The site on this TRAM domain-containing protein from Actinomycetes poses a mixed chemical problem. A strand offers backbone hydrogen bonds, while the helices beside it set positively charged arginines among small nonpolar side chains. A binder, here a nanobody, has to accommodate all of these within a short distance. All structures and binding effects described here are computed predictions, not experimental measurements.

Target sequence: MSAVLDGLHPAPGERIADLYAGAGLFTVPLARAVGPEGSVLSVEGAPGTSRDARRNLHGQDHVSIVQGRVDAVLGRWSEPLDAVLLDPPRAGAGKKVVRQIVQARPRAVGYVSCDPASFARDLGYFLAAGWSLDTLRVLDLYPHTHHMESFARLLPPPA

Starting nanobody: EVQLVESGGGLVQPGGSLRLSCAASGRSISRYPMAWFRQAPGQEREFVAGITALGSVILYADSVRGRFTNSRDNSKNTLYLQMNSLRAEDTAVYYCAASDSSRNYLSLDEEEFDYWGQGTLVTVSS

Here is the predicted structure of the unmutated complex.
């Protein structure tokens, strides 16, 4: 948990997207970090999972929960984002989602990955857009599974 | 239980404008996220625009962004869709929908909306 937040470094007043947010595991601490002057956009495709996030985030007016495919939601979103966190499924985020994130011009992207192949493919899309891999760490977010997660911080090209 | 009635549909030339209204009764819309969907003949119903109960998020289908404006007037218990620069592709039955969910929740999926109007027809033809 703290490794992801430390890597993304959310600050008060920022607008941050939590993509593939699930039940809001990262949305809650992100919302606390940006505070009431900031905002969090939490996106998850599964209705049941999005409903679990609603219960966890009750009373947090600066959090917005949008249920839909990440590419569909981002395609309908036009505001800038200060930072983006994504935790995509094994298939990865894909070229379209990566392009949409790049177009939002965030200062940093945090990528939580459970699959090295899809991560490498998505990283390739970021690199082609001029982004760089700043850090890569191994995490143990789900200790009751035999799966290891990684966290990558990606930075935009220099201005 | 909320009841929704759309109005404002009609025949308009390409490039013209229409304003759709969705009048609600039974309950205040100020508590519920709402959306517009549309269905052209032979097509699946598609998301057009959505707005959270607080108005904190307003989303638009890519095909209508810049041309349509989704807004709510809680004092009149009414949701509006201002449609400008209309094209033939906008011809459809337009539906208003409301979700019985939390104020900061919005879904793109029609299955997540609990209350629906009967629809209003918009025809854009030269």
């Amino acid at each position: 948990m703290s490794a992801v937040l430390d890597g993304l470094h959310p600050a008060p007043g920022e607008r941050i997207a939590d993509l593939y947010a699930g039940a809001g595991l990262f949305t809650v601490p992100l919302a606390r970090a940006v505070g009431p002057e900031g905002s969090v956009l939490s996106v998850e495709g599964a209705p049941g999972t999005s409903r679990d996030a609603r219960r966890n985030l009750h009373g947090q007016d600066h959090v917005s929960i949008v249920q839909g495919r990440v590419d569909a939601v981002l395609g309908r979103w036009s505001e800038p984002l200060d930072a983006v966190l994504l935790d995509p499924p094994r298939a990865g985020a894909g070229k379209k989602v990566v392009r949409q994130i790049v177009q939002a011009r965030p200062r940093a992207v945090g990528y939580v990955s459970c699959d090295p192949a899809s991560f490498a493919r998505d990283l390739g899309y970021f690199l082609a857009a001029g982004w760089s891999l700043d850090t890569l760490r191994v995490l143990d977010l789900y200790p009751h599974t035999h799966h290891m997660e990684s966290f990558a911080r990606l930075l935009p090209p220099p201005a | 239980e909320v009841q929704l009635v759309e109005s404002g549909g009609g025949l308009v030339q390409p490039g013209g404008s229409l304003r759709l209204s969705c009048a609600a009764s039974g309950r205040s819309i100020s508590r519920y996220p709402m959306a517009w969907f549309r269905q052209a003949p032979g097509q699946e119903r598609e998301f057009v625009a959505g707005i959270t109960a607080l108005g904190s998020v307003i989303l638009y289908a890519d095909s209508v962004r810049g041309r349509f404006t989704n807004s709510r007037d809680n004092s009149k218990n009414t949701l509006y869709l201002q449609m400008n620069s209309l094209r033939a592709e906008d011809t459809a039955v337009y539906y208003c929908a409301a979700s019985d969910s939390s104020r900061n929740y919005l879904s793109l999926d029609e299955e997540e909306f609990d209350y629906w109007g009967q629809g209003t027809l918009v025809t854009v033809s030269s």

Residues are numbered sequentially along each chain, without an antibody numbering scheme. In the starting design, which is the first lead, CDR3 residues N104 to L108 run along the target strand from V63 to Q67. CDR2 meets the target around D61, S64, R76 and W77, and framework residues F47 and R65 also rest against target R76.

## Candidate 1: Y105P

The CDR3 mutation Y105P is predicted to impair binding severely. The tyrosine lies against target S50, I65 and Q67, whereas the proline variant cannot be placed reliably on the target. Proline restricts the backbone and lacks an amide hydrogen, so it may distort a segment in which both neighbours pair with the target strand.

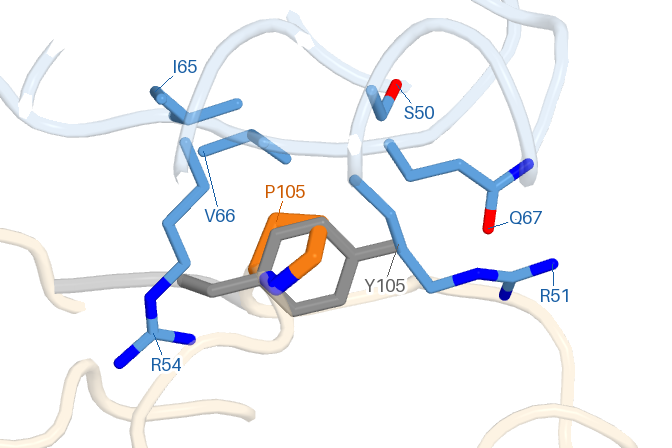
Y105P is shown near target S50, I65 and Q67, with the old side chain gray, the new one orange and target residues blue. In every panel, a dashed line is a polar contact in that particular model; some don't hold up in repeat predictions, and the text doesn't count them.

## Candidate 2: S101R

S101R, earlier in CDR3, is expected to enhance affinity, and this candidate becomes the current lead. Neither the serine nor the arginine holds a persistent contact with the target at this stage, so the contacts do not explain the gain.

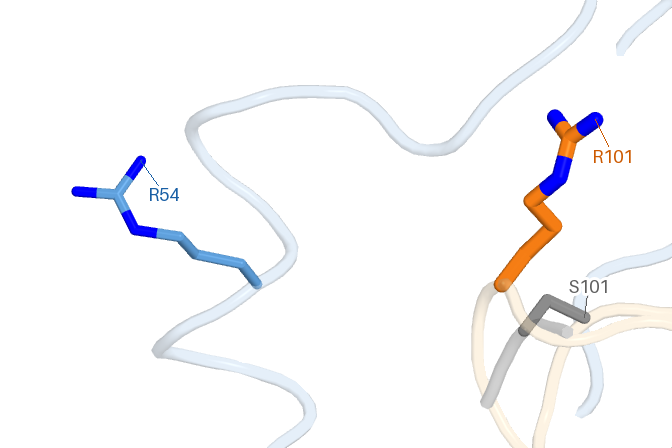
S101R is shown with target R54.

## Candidate 3: S107H

With S107H in CDR3, the modelled interaction gets much weaker. The serine sits against target Q67 and hydrogen bonds to it, but no dependable binding arrangement emerges with histidine. The ring is probably too bulky for a space that suits a small hydroxyl group.

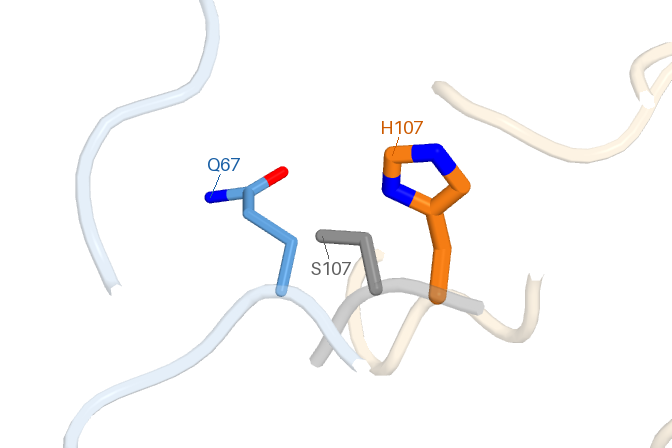
S107H is shown with target Q67.

## Candidate 4: Y105M

Y105M is predicted to diminish binding. In the current lead, the tyrosine contacts target I65 and Q67. Methionine keeps I65 but exchanges Q67 for S50, while binder L59 gains contact with target V66. A flexible nonpolar chain may be a poorer match than tyrosine for these partly polar surroundings.

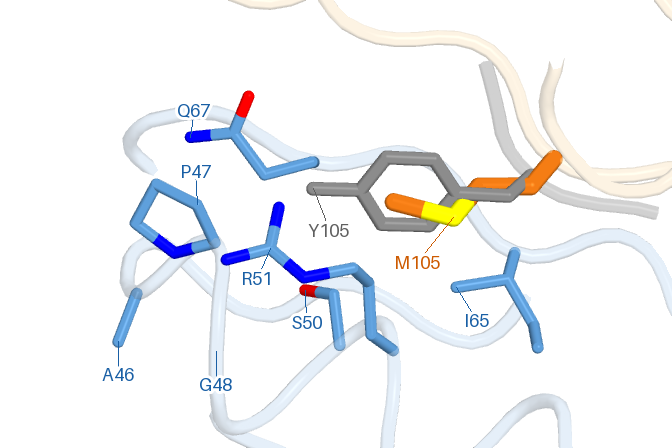
Y105M appears among target residues including S50, I65 and Q67.

## Candidate 5: Y105D

Y105D is predicted to improve binding and joins S101R in the current lead. Aspartate gives up the tyrosine's contact with target Q67, but stays against I65, hydrogen bonds to its backbone and forms a salt bridge with R54. A short acidic side chain plausibly suits this position because it can engage both the strand and the neighbouring basic helix.

The surrounding contacts also shift. Binder R101 now hydrogen bonds to target S50 and lies against Q67. Binder N104 gains a hydrogen bond to the backbone of target D61 and loses its backbone pairing with I65, while binder V57 parts from target S64.

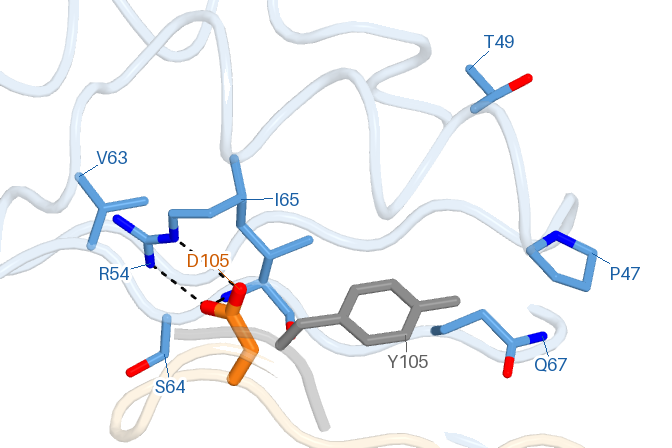
Y105D is shown with target R54, I65, Q67 and nearby residues.

## Candidate 6: S102E

The CDR3 mutation S102E is predicted to boost binding, so the current lead now carries S101R, S102E and Y105D. Both serine and glutamate rest against target R54, and no new salt bridge appears. A negative charge near that arginine may be favorable, although the contacts alone do not account for the difference.

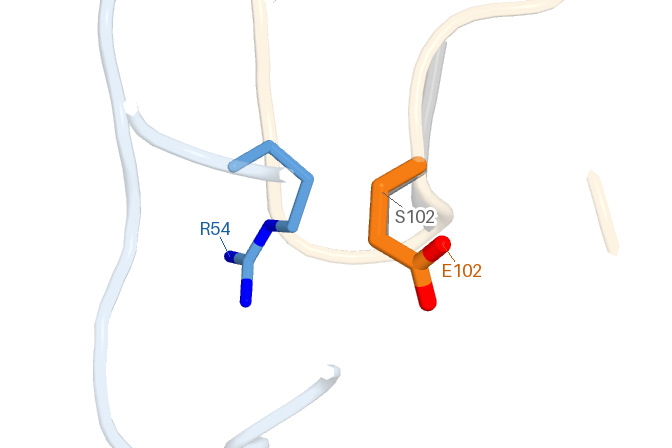
S102E is shown beside target R54.

## Candidate 7: L108K

L108K in CDR3 is expected to reduce affinity sharply. The leucine pairs its backbone with target Q67 and nestles against A72, V73 and R76 on the adjoining helix. With lysine, the model finds no convincing complex. The likely cause is the cost of moving a charged amine out of water and into a largely hydrophobic patch.

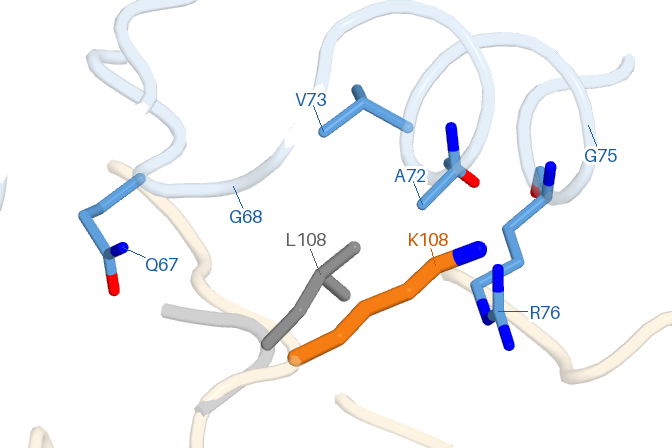
L108K is laid onto the earlier design's pose, near target Q67, A72, V73 and R76.

## Candidate 8: L59Y

In CDR2, L59Y is expected to hurt binding badly. The leucine fits against target R76 and W77, while the position of the tyrosine variant on the target is uncertain. A longer, rigid aromatic side chain may not fit beside these large residues.

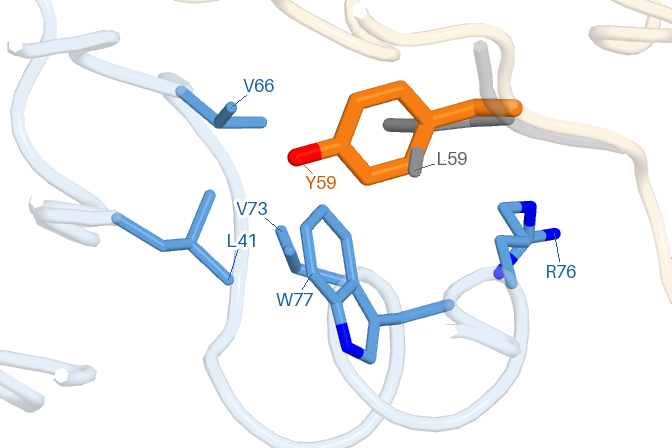
L59Y is overlaid on the earlier design's pose, with target V66, R76 and W77 nearby.

## Candidate 9: V57I

The modelled interaction gets weaker with V57I, also in CDR2. Valine touches target W77, and isoleucine keeps that contact while reaching S64. Binder R101 additionally comes to rest against target R51. Added contacts do not readily explain a loss, though crowding by the extra carbon or the proximity of the arginines could contribute.

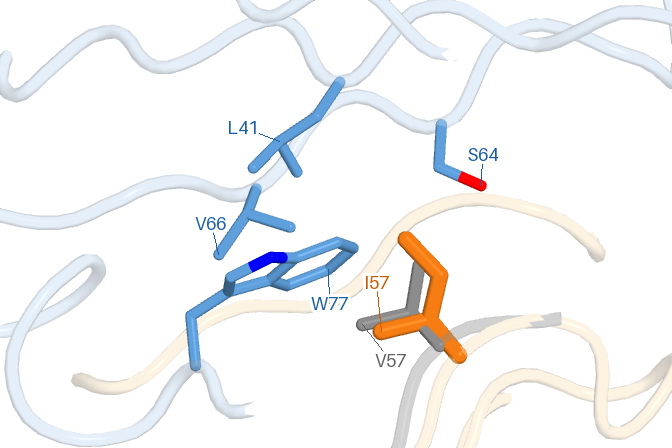
V57I is shown with target L41, S64, V66 and W77.

## Candidate 10: S107Q

S107Q is predicted to diminish binding greatly. Glutamine could in principle replace the serine's hydrogen bond to target Q67, yet the variant has no reliably modelled binding mode. Together with the histidine result, this suggests that polarity is insufficient here and that the side chain must also be small.

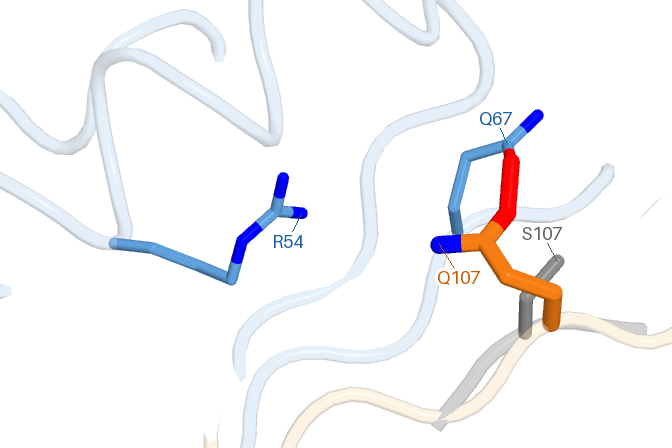
S107Q appears with target R54 and Q67.

## Candidate 11: D105R

The charge reversal D105R is predicted to impair binding substantially. The aspartate's salt bridge to target R54 and hydrogen bond to I65 disappear. Arginine instead forms a salt bridge with target E44, hydrogen bonds to the A46 backbone and lies against G48 and I65.

Binder R101 meanwhile trades its hydrogen bonds to target S50 and the P47 backbone for a bond to the G48 backbone, and CDR2 gains some packing. The new contacts apparently cannot compensate for disrupting the arrangement around the aspartate.

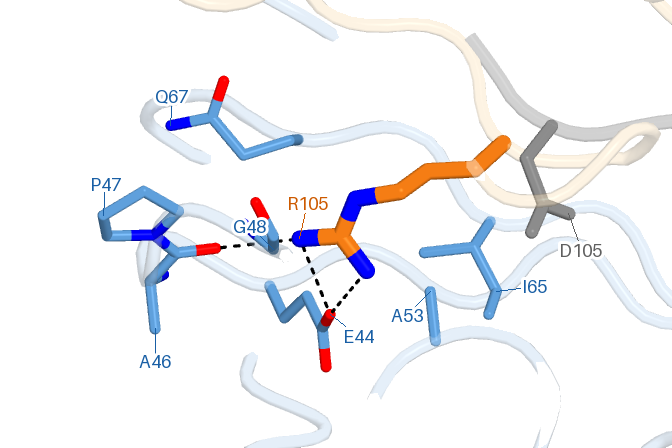
D105R is shown among target residues including E44, A46, G48 and I65.

## Candidate 12: R101L

R101L makes the modelled interaction far weaker. In the current lead, the arginine hydrogen bonds to target S50 and the P47 backbone and contacts Q67, despite the nearby positive charge of R51. Leucine's side chain cannot form these bonds and only grazes target R54.

Although binder R103 gains a backbone bond to target R51, binder E102 loses contact with target R54, and binder N104 loses its bonds to target D61 and V63. The arginine may therefore help position the wider loop.

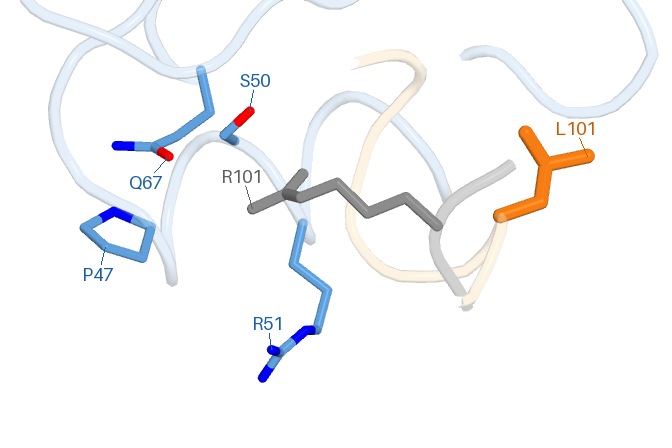
R101L is shown with target P47, S50, R51 and Q67.

## Candidate 13: D105A

D105A is expected to reduce affinity by a large margin. Alanine touches target R54 but supplies neither the salt bridge nor the side-chain hydrogen bond to I65. Binder N104 regains its earlier bonds to target Q60 and I65, while binder R101 loses its hold on target P47, S50 and Q67. The aspartate's advantage thus seems to come from its carboxylate, since small size alone does not reproduce it.

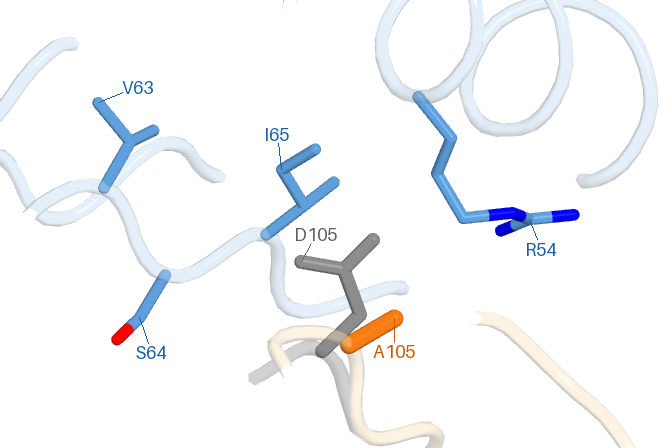
D105A appears with target R54, V63, S64 and I65.

## Candidate 14: N104Y

N104Y in CDR3 is predicted to impair binding heavily. The asparagine residue hydrogen bonds to target S64 and the backbones of D61 and V63, whereas tyrosine lies against Q67 at the other end of the strand. Binder D105 now pairs its backbone with target I65, and binder R101 loses its bonds to target P47 and S50. Replacing the compact amide with a ring appears to shift the loop along the strand.

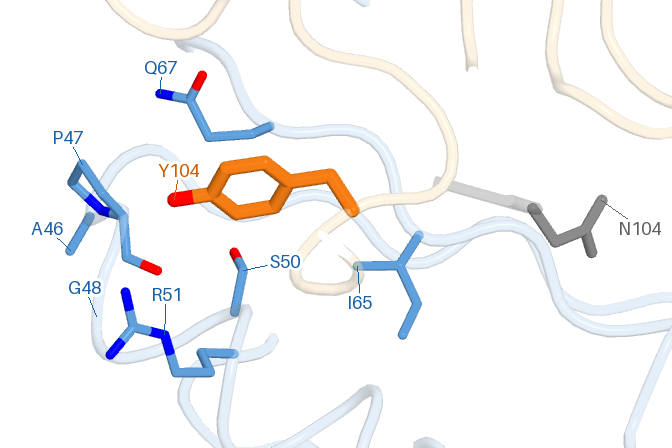
N104Y is shown with the old binder laid onto the new pose, near target S50, I65 and Q67.

## Candidate 15: E102V

E102V is expected to hurt binding greatly. Glutamate rests against target R54, while valine only brushes R51 and R54. Binder R101 also loses its contacts with target P47, S50 and Q67. Valine removes a negative charge beside a basic helix and adds branching close to the backbone, either of which could unsettle the loop.

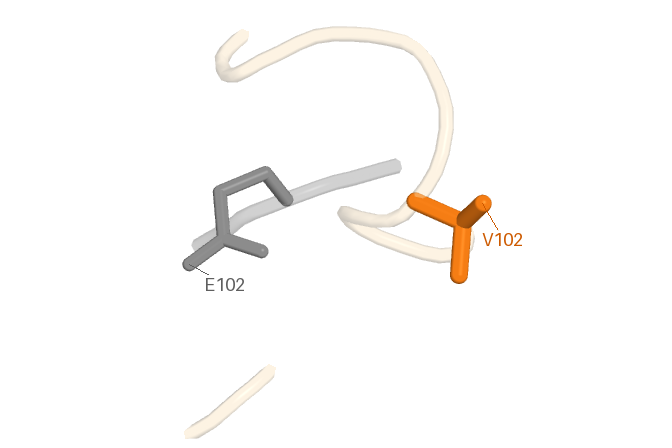
E102V is shown with the old binder laid onto the new pose and no target residue close enough to be drawn.

## Candidate 16: R101K

With R101K, the modelled interaction gets weaker. Lysine retains the positive charge but makes no lasting contact in place of the arginine's interactions with target P47, S50 and Q67. In the current lead, arginine's value probably lies in the shape and hydrogen bonding of its guanidinium group more than in charge alone.

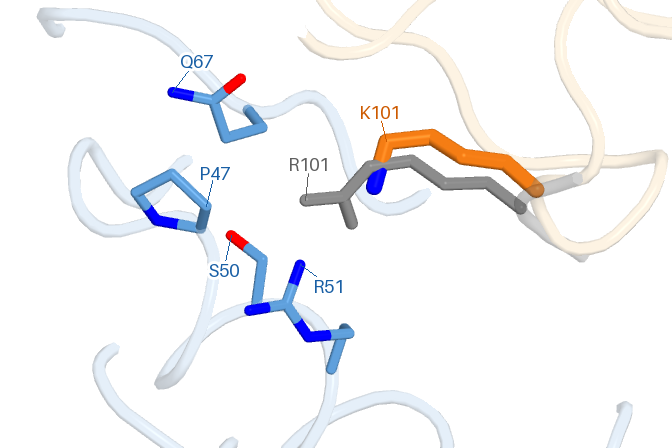
R101K is shown with target P47, S50, R51 and Q67.

## Final design and target preferences

The best design is candidate 6, which combines S101R, S102E and Y105D. It is predicted to bind far better than the starting nanobody, and its interface is modelled with confidence.

Final sequence: EVQLVESGGGLVQPGGSLRLSCAASGRSISRYPMAWFRQAPGQEREFVAGITALGSVILYADSVRGRFTNSRDNSKNTLYLQMNSLRAEDTAVYYCAASDRERNDLSLDEEEFDYWGQGTLVTVSS

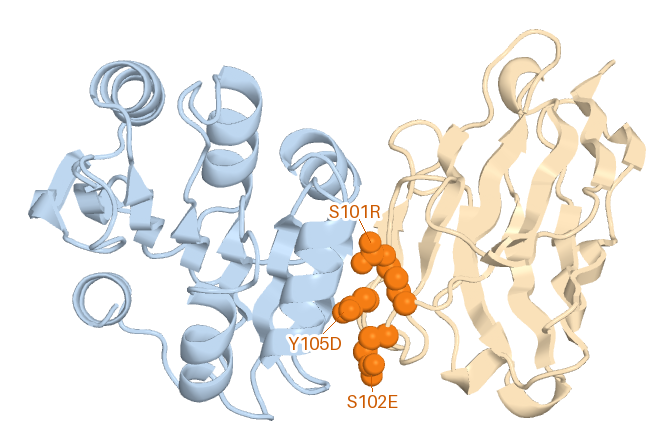
The whole final complex is shown with the target pale blue, the binder pale orange and the side chains from S101R, S102E and Y105D as orange spheres.

The predictions favor a CDR3 that follows the target strand, with the backbones of binder L106 and L108 paired along target I65 and Q67. Among the residues tried, they prefer a compact amide at binder position 104, a small serine at 107 and a hydrophobic leucine at 108. Toward the helix bearing target R54, they favor acidic side chains at binder positions 102 and 105, together with an arginine at 101 that can hydrogen bond to target P47 and S50. In CDR2, the moderately sized aliphatic residues V57 and L59 suit the surface around target R76 and W77. Binder F47, L54, S56, R65, D109 and E112 complete the modelled interface, but their preferences, like that of L106, are untested.

The predictions argue against added bulk at binder positions 57, 59, 104 and 107, lysine at 108, and nonpolar replacements at 101, 102 and 105. Proline and positive charge are both strongly disfavored at 105, and even conservative exchanges at 57 and 101 are expected to reduce affinity.